Side-chain substitutions in an antibody Fv against a MarR family regulator

The site posed a problem of mixed chemistry: a binder had to cover alanine, leucine and phenylalanine side chains on a largely helical surface while accommodating the acidic and basic residues among them. The target was a MarR family winged helix-turn-helix transcriptional regulator from Micrococcaceae. All structures, and all gains or losses in binding, were computed rather than measured.

Target sequence: MATPQDRQLVDQWRGIQSTYFRTAAAIDRALESKFSIGLTEFEILDLVAESTDAACRMKQLGERTPMTQSAMSKVVDRLDKAGLISRQSCEDDRRSLFLELTDAGRALHREAAIEHRALLRENLGND

Starting Fv: VH: EVQLLESGGGLVQPGGSLRLSCAASGFDLGSYMMSWVRQAPGKGLEWVSAIFPGRERTYYADSVKGRFTISRDNSKNTLYLQMNSLRAEDTAVYYCAKDGKKSNDLDFWGQGTLVTVSS VL: DIVMTQSPDSLAVSLGERATINCKSSQSLQDDYKPINLLAWYQQKPGQPPKLLIYWASTRASGVPDRFSGSGSGTDFTLTISSLQAEDVAVYYCQQTYSLKLTFGQGTKVEIK

Predicted complex (target, then binder):
């Protein structure tokens, strides 16, 4: 039997889920319409962009996202094919491959991040 | 080797239409940003349009937006520019060019095709 | 749109002397993520398509002679030909690559003398 505290936790959880799915859908629609990328692609692009002074390896990227490595690898492959990121050899470790934004990836991320953050404010601002 | 060959230019009346083609060889056109750049007789370079790899992301100069459509057929390794509602000021040599993939500068250019819009 | 303005419109320089071409953008071309500037330089000889000389403001393209160099940052950029050769007679264009609308400067004609 659910206690009043358990009912409150379930309601809280369902609120979080509703906010997430609604917000994610709004962002995904806007990014697809304006930039021809989905939310998942943008989130990976955004994480690569945070590594401005250091190369972003696949392993380090996987530690910063709830995605499986398989799902993340597929997103990275789509971004590479789209010309938004590239895989580069590290100068100090030529066996390692790093992810970088291309000129196109940086230009797109600059505009898409504005849209992304605006939609986050709009949908999460009802804190 | 890398080659870009434009075709489809010619004489057309104002309000008319032309379709330019750019046949690429020596590289996979679908993997690069491709641009059209034009140059009116005796004038400077004017960027016209670009198309990016993957899902078709396209960009246009304001002077041609709504009248010109950039596209490509990756199976034919060919870039296109559909030009509608042509005006006298669209008279120019039209160049096809590709970027360096990581950088958006235009590292290879075709020889160009002349479009003349005249009554 | 980002407006690119070159100066001078034309330039006459003796063989072996330094030629300097300026390009100014209506906004900063400094990349938001890397310490690079998103500007390219092109050379166009009569009857030929343009040829890339410099990208990212200061990186020479493959096969470009050492006498060509690019410098500057933000809104102010310079192409320098350290010792002008006869084959360098051309029109030179700058282009911003910061925006995905890749606008050009109006061109600078370089002549001997």
């Amino acid at each position: 039997m659910a206690t009043p505290q358990d009912r409150q936790l379930v309601d809280q959880w369902r609120g979080i889920q509703s906010t997430y799915f609604r917000t994610a859908a709004a962002i995904d629609r806007a990014l697809e319409s304006k930039f021809s990328i989905g939310l998942t692609e943008f989130e990976i692009l955004d994480l690569v962009a945070e590594s401005t002074d250091a190369a972003c390896r696949m392993k380090q990227l996987g530690e910063r996202t709830p995605m499986t490595q398989s799902a993340m690898s597929k997103v990275v492959d789509r971004l590479d094919k789209a010309g938004l990121i590239s895989r580069q050899s590290c100068e100090d470790d030529r066996r390692s491959l790093f992810l970088e934004l291309t000129d196109a990836g940086r230009a797109l991320h600059r505009e898409a991040a504005i849209e992304h953050r605006a939609l986050l404010r709009e949908n999460l601002g009802n804190d | 080797e890398v080659q870009l060959l434009e075709s489809g230019g010619g004489l057309v009346q104002p309000g008319g239409s032309l379709r330019l083609s750019c046949a690429a060889s020596g590289f996979d056109l679908g993997s690069y940003m491709m641009s059209w750049v034009r140059q009116a007789p005796g004038k400077g370079l004017e960027w016209v349009s670009a198309i990016f790899p993957g899902r078709e992301r396209t960009y246009y100069a304001d002077s041609v937006k709504g009248r010109f459509t950039i596209s490509r057929d990756n199976s034919k390794n060919t870039l296109y520019l559909q030009m509608n509602s042509l005006r006298a000021e669209d008279t120019a040599v039209y160049y096809c060019a590709k970027d360096g993939k990581k950088s958006n500068d235009l590292d290879f250019w075709g020889q160009g095709t002349l479009v003349t819009v005249s009554s | 749109d980002i407006v690119m303005t070159q100066s001078p419109d034309s330039l006459a320089v003796s063989l072996g002397e330094r030629a300097t071409i300026n390009c100014k953008s209506s906004q900063s071309l400094q990349d938001d993520y890397k310490p690079i500037n998103l500007l390219a330089w092109y050379q166009q000889k009569p009857g030929q398509p343009p040829k890339l000389l410099i990208y990212w403001a200061s990186t020479r393209a493959s096969g470009v002679p050492d006498r060509f160099s690019g410098s500057g940052s933000g809104t102010d950029f310079t192409l320098t030909i350290s010792s002008l050769q006869a084959e360098d007679v051309a029109v030179y264009y700058c282009q911003q690559t910061y925006s995905l609308k890749l606008t050009f400067g109006q061109g600078t004609k370089v002549e001997i003398k």

HC and LC mark the binder's heavy and light chains, and unprefixed residues belong to the target. Numbering is sequential along each chain. Each mutant was made from the incumbent, the best design up to that point.

Mutant 1 carried HC R55I + HC R57L + LC D31E. HC R55 had paired with E32, and LC D31 with R106, while HC R57 had contacted S36, L84, L108 and the A82 backbone. Predicted engagement was enhanced, and this mutant became the incumbent. HC I55 lay against S36 and A82, HC L57 met F35, and LC E31 formed a salt bridge with R110. Aliphatic side chains plausibly suited the largely nonpolar patch under CDR-H2, although no substitution was tested alone.

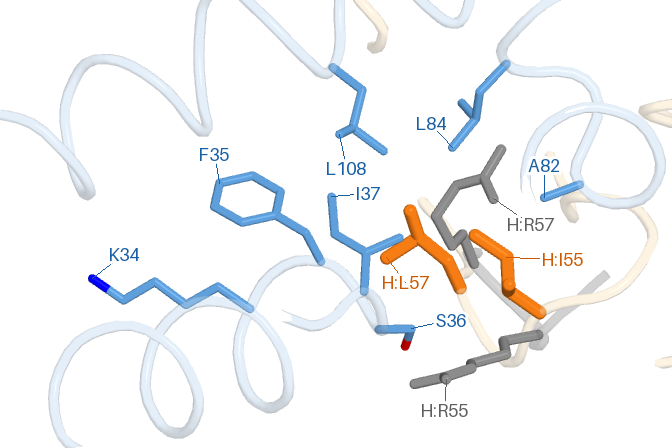
HC R57L + HC R55I near F35, S36 and A82, with old side chains gray, new ones orange and target residues blue. Throughout, dashed lines are the polar contacts of just the one model drawn; only those that persist from model to model count as bonds in the text.

Mutant 2 carried HC P53A + HC L57M + HC K102Y + LC Y33F, replacing contacts with A82, F35, E100 and A49, respectively. Computed affinity fell far below the incumbent's. HC Y102 kept the backbone hydrogen bond to D103 but exchanged the E100 salt bridge for packing against S86, and HC A53 only grazed A82. Either change may have contributed, and wider packing by LC F33 did not compensate.

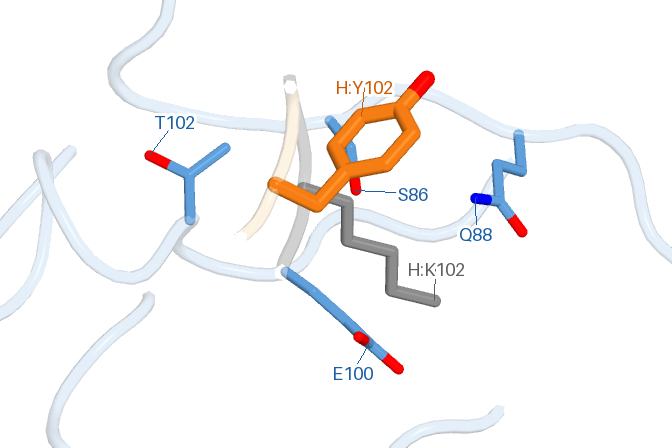
HC K102Y beside S86, Q88, E100 and T102.

Mutant 3 combined HC I55R + LC E31D + LC Y33I + LC S99T. HC I55 had rested on S36 and A82, LC E31 had paired with R110, LC Y33 had met A49, and LC S99 had scarcely reached the target. Predicted affinity was reduced. LC D31 paired with both R106 and R110. HC R55 paired with E41 but left A82 and approached R78, so lost packing and charge repulsion may have outweighed the added salt bridges.

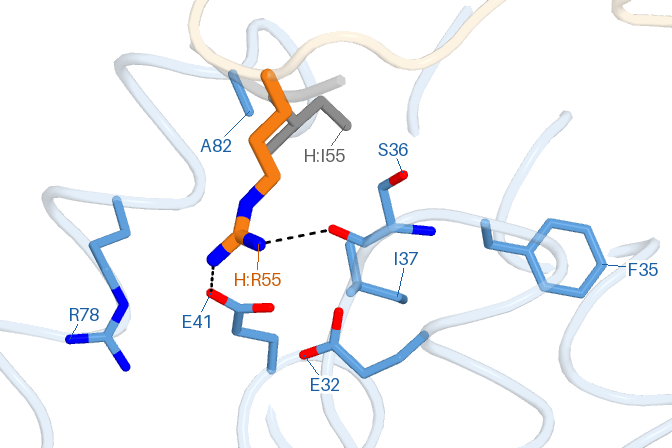
HC I55R among S36, E41, R78 and A82.

Mutant 4 carried HC G30N + HC M33L + HC D99H + HC S103T. HC M33 had brushed A104 and HC S103 had brushed D103, while the other two lacked stable contacts. The modelled interaction was stronger, making this the incumbent. HC L33 and HC N104 now packed against A104, although HC K102 lost its bridge to E100. A closer fit around the small alanine was one possible explanation.

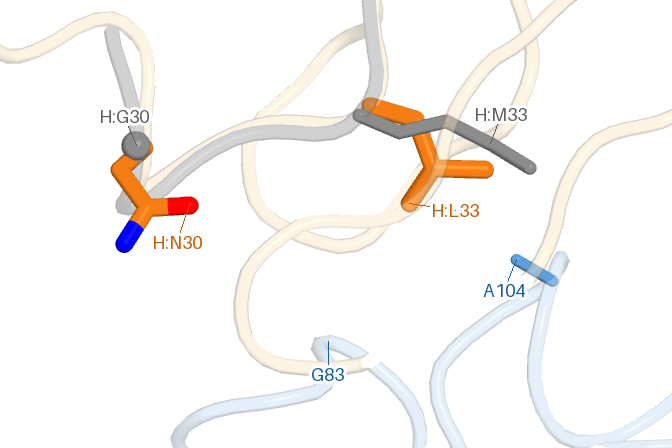
HC M33L + HC G30N with G83 and A104.

Mutant 5 introduced HC G54R + HC I55V + HC L57S + LC K34R. The old residues had touched K81 (faintly), A82, F35 and R106, respectively. The set was predicted to make the Fv bind worse. LC R34 paired with E100 and D103, and HC S57 hydrogen-bonded to the F35 backbone. These gains perhaps failed to repay the loss of leucine packing, the HC E56 backbone bond to S36 and the LC E31 bridge to R110.

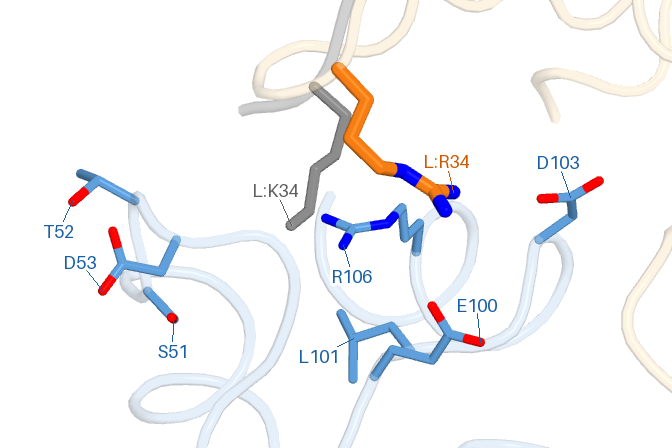
LC K34R near E100, D103 and R106.

Mutant 6 carried HC F52S + HC P53Y + LC Y33F + LC K34Y. HC F52 had spanned L84 and A104, HC P53 had met A82, LC Y33 had met A49 and E50, and LC K34 had lain along R106. Expected engagement was severely impaired. HC Y53 spread over K81, A82 and G83, but HC S52 merely skimmed A82, and HC L33 left A104. Removing the phenyl ring probably uncovered the nonpolar centre of the site.

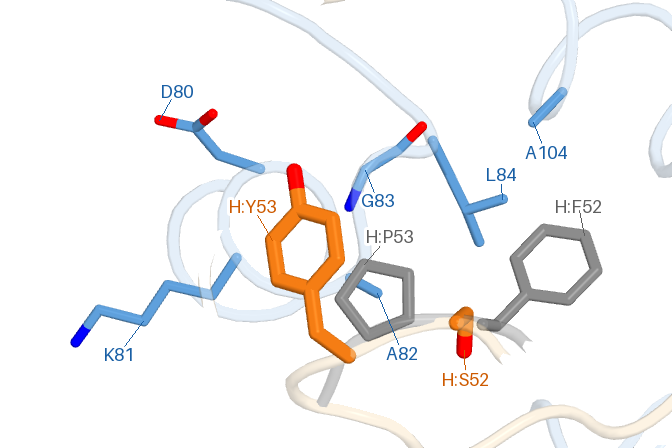
HC P53Y + HC F52S with K81, A82, L84 and A104.

Mutant 7 combined HC G54P + HC Y59R + LC K34T + LC Y98M. Both HC residues had made only glancing contacts, LC K34 had leaned on R106, and LC Y98 had held R110 through packing and a backbone hydrogen bond. Computed affinity diminished greatly. The pose shifted, LC M98 hardly reached R110, and HC P54 met G83 as neighbouring residues lost packing on A82 and L84. A proline-constrained loop or the weaker hold on R110 could have been responsible.

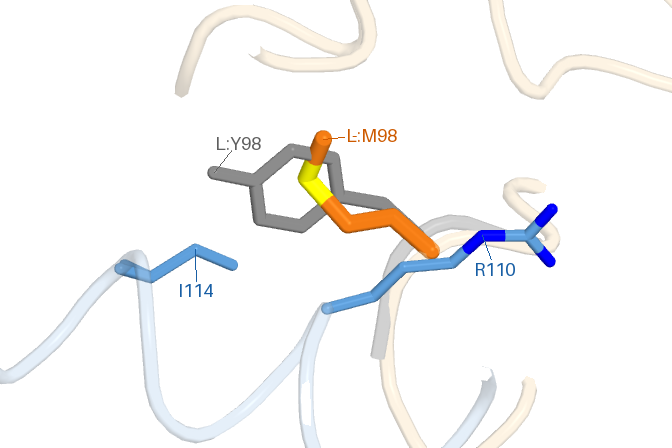
LC Y98M near R110 and I114, with the old binder laid onto the new pose.

Mutant 8 carried HC L33F + HC I55R + HC K102I + LC L38W, at positions that had packed against A104, A82, S86 and D103, respectively. Predicted affinity was sharply reduced. The Fv could not be placed reliably, so no contacts were available to explain the result. Crowding by larger rings near D103 and A104 remained a conjecture.

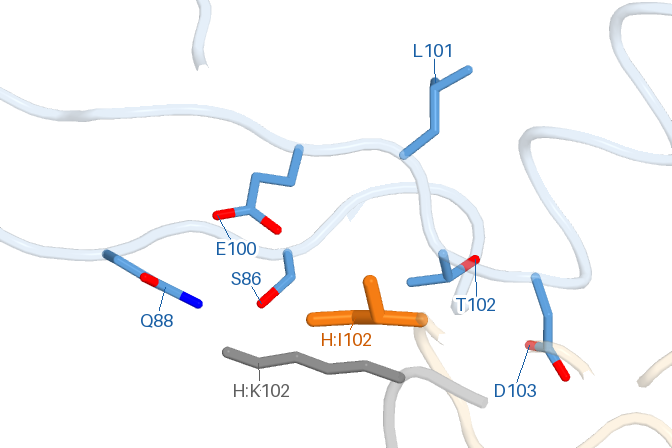
HC K102I with S86, Q88, E100 and D103.

Mutant 9 introduced HC S31N + HC K102I + LC Y33I + LC L38V. HC S31 had lacked a stable partner, HC K102 had contacted S86 and D103, LC Y33 had met A49 and E50, and LC L38 had met D103. The modelled interaction roughly matched that of the incumbent, which was kept. LC V38 drew back from D103, while HC I102 preserved the backbone bond to it, suggesting that the lysine side chain was dispensable.

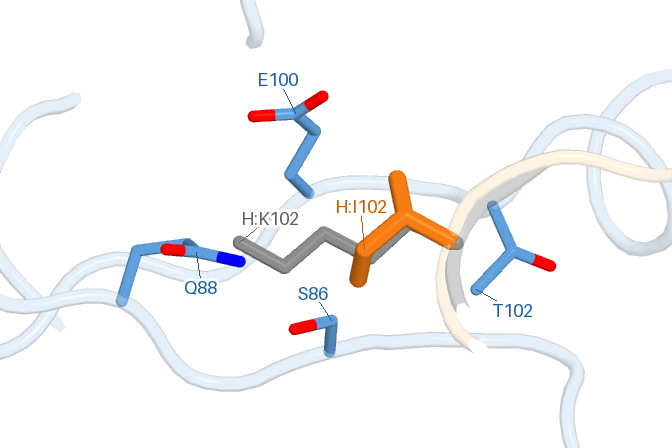
HC K102I beside S86, Q88, E100 and T102.

Mutant 10 carried HC I55H + HC Y59N + HC K102T + LC Y98D. HC Y59 had grazed K34, F35 and E111, and the others had packed against A82, S86 and R110, in that order. The Fv was predicted to bind worse. LC D98 kept its backbone bond and formed a salt bridge with R110, but LC E31 lost its own, and HC H55 sat loosely on A82. Packing had apparently been sacrificed for a charge pair that merely replaced another.

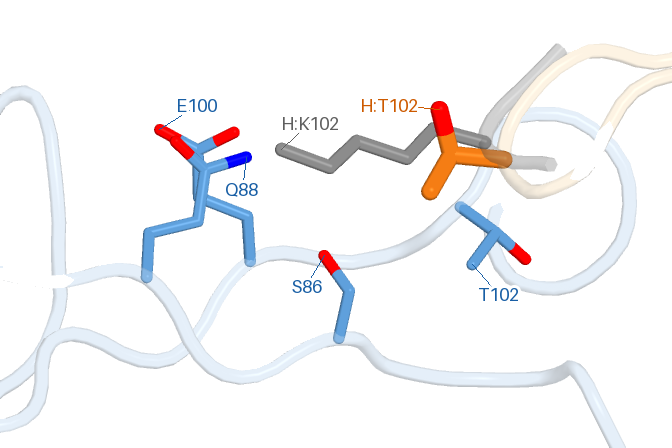
HC K102T near S86, Q88, E100 and T102.

Mutant 11 combined HC P53R + HC T103V + LC Y33N + LC L100M. HC P53 had rested on A82, HC T103 lightly on D103, LC Y33 on A49 and E50, and LC L100 on A107 and L108. Expected engagement was about preserved, and the incumbent stayed. HC R53 kept the A82 contact and bonded to the D80 backbone, while LC M100 covered A104 and A107. LC N33 had no lasting contact, so the tyrosine's packing was presumably minor or offset elsewhere.

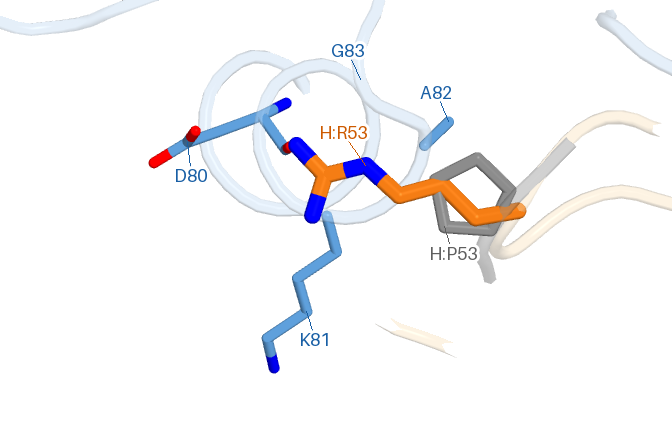
HC P53R beside D80, K81, A82 and G83.

Mutant 12 carried HC G54S + HC L57I + LC K34G + LC Y98D, replacing contacts with K81 (marginal), F35, R106 and R110, respectively. Computed affinity dropped below the incumbent's. HC I57 met S36 and L108 instead of F35, and LC G34 left R106. The salt bridge from LC D98 again came with loss of the one from LC E31, suggesting that the two carboxylates competed for R110.

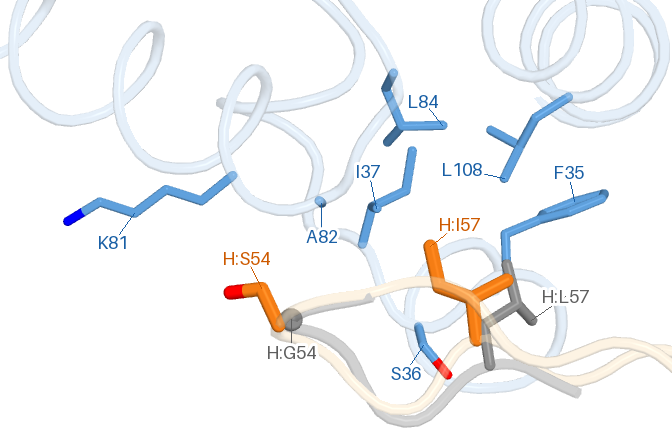
HC L57I + HC G54S with F35, S36, K81 and L108.

Mutant 13 introduced LC Q30L + LC L38Q + LC S99T + LC L102F. LC L38 had packed against D103, LC S99 had skimmed A107, R110 and E111, and the others had no persistent contacts. Predicted affinity improved, and this mutant became the incumbent. LC Q38 added a hydrogen bond to D103, HC Y59 bonded to E111, and HC L57 reached L108. An amide probably suited the D103 carboxylate better than leucine had, although its effect was not isolated.

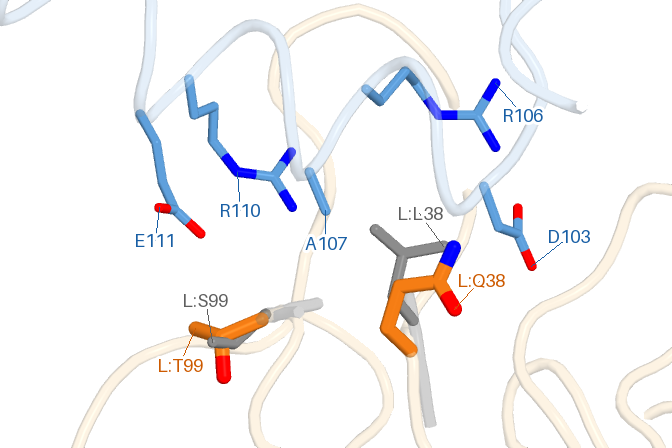
LC L38Q + LC S99T with D103, A107, R110 and E111.

Mutant 14 carried HC L57M + HC Y59V + LC E31V + LC Y98G. HC L57 had covered F35 and L108, HC Y59 had bonded to E111, LC E31 had paired with R106 and R110, and LC Y98 had held R110. The modelled interaction was weaker than the incumbent's. HC M57 kept the nonpolar contacts, so the likelier cause was the loss of polar bonds to R106, R110 and E111, together with that from LC Q38 to D103.

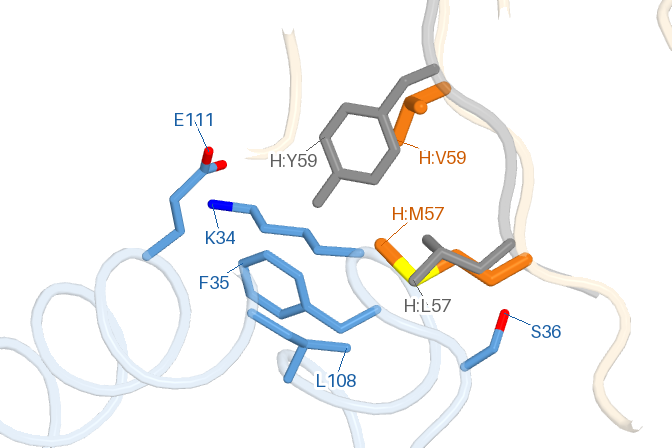
HC L57M + HC Y59V near F35, S36, L108 and E111.

The best design overall was mutant 13, which accumulated the substitutions of mutants 1, 4 and 13. It had a confidently modelled interface and was predicted to bind far better than the starting Fv.

Final Fv: VH: EVQLLESGGGLVQPGGSLRLSCAASGFDLNSYLMSWVRQAPGKGLEWVSAIFPGIELTYYADSVKGRFTISRDNSKNTLYLQMNSLRAEDTAVYYCAKHGKKTNDLDFWGQGTLVTVSS VL: DIVMTQSPDSLAVSLGERATINCKSSQSLLEDYKPINQLAWYQQKPGQPPKLLIYWASTRASGVPDRFSGSGSGTDFTLTISSLQAEDVAVYYCQQTYTLKFTFGQGTKVEIK

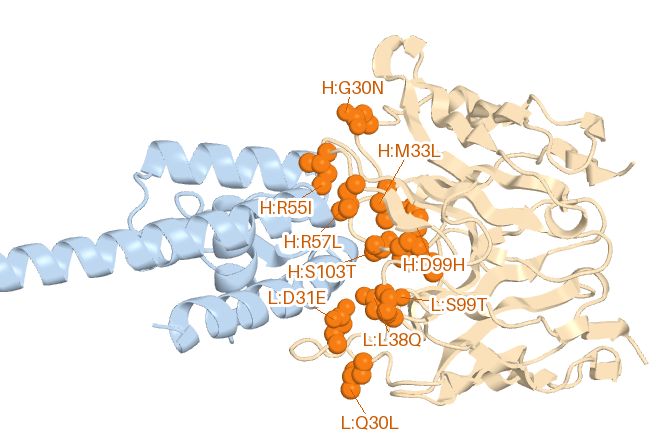
The final complex, with the target pale blue, the binder pale orange and side chains that differ from the start as orange spheres.

For this target, the predictions favored nonpolar cover from CDR-H2: an aromatic ring at HC 52 over L84 and A104, isoleucine at HC 55 against A82, and leucine at HC 57 against F35 and L108. LC L100 extended that cover to A107. They also favored polar partners for the charged residues. D103 took hydrogen bonds from LC Q38, LC W56 and the CDR-H3 backbone, R106 and R110 paired with LC E31, and tyrosines at LC 98 and HC 59 engaged R110 and E111, respectively.

HC 53, HC 102 and LC 33 tolerated some replacements. The predictions disfavored combinations that removed the rings at HC 52, HC 59 or LC 98, restored arginine at HC 55, replaced HC G54 or LC K34, or put bulky aromatics at HC 33 and LC 38. Because substitutions came in groups, these positional preferences remained inferences, but new salt bridges repeatedly failed to raise predicted affinity when existing packing and hydrogen bonds were lost with them.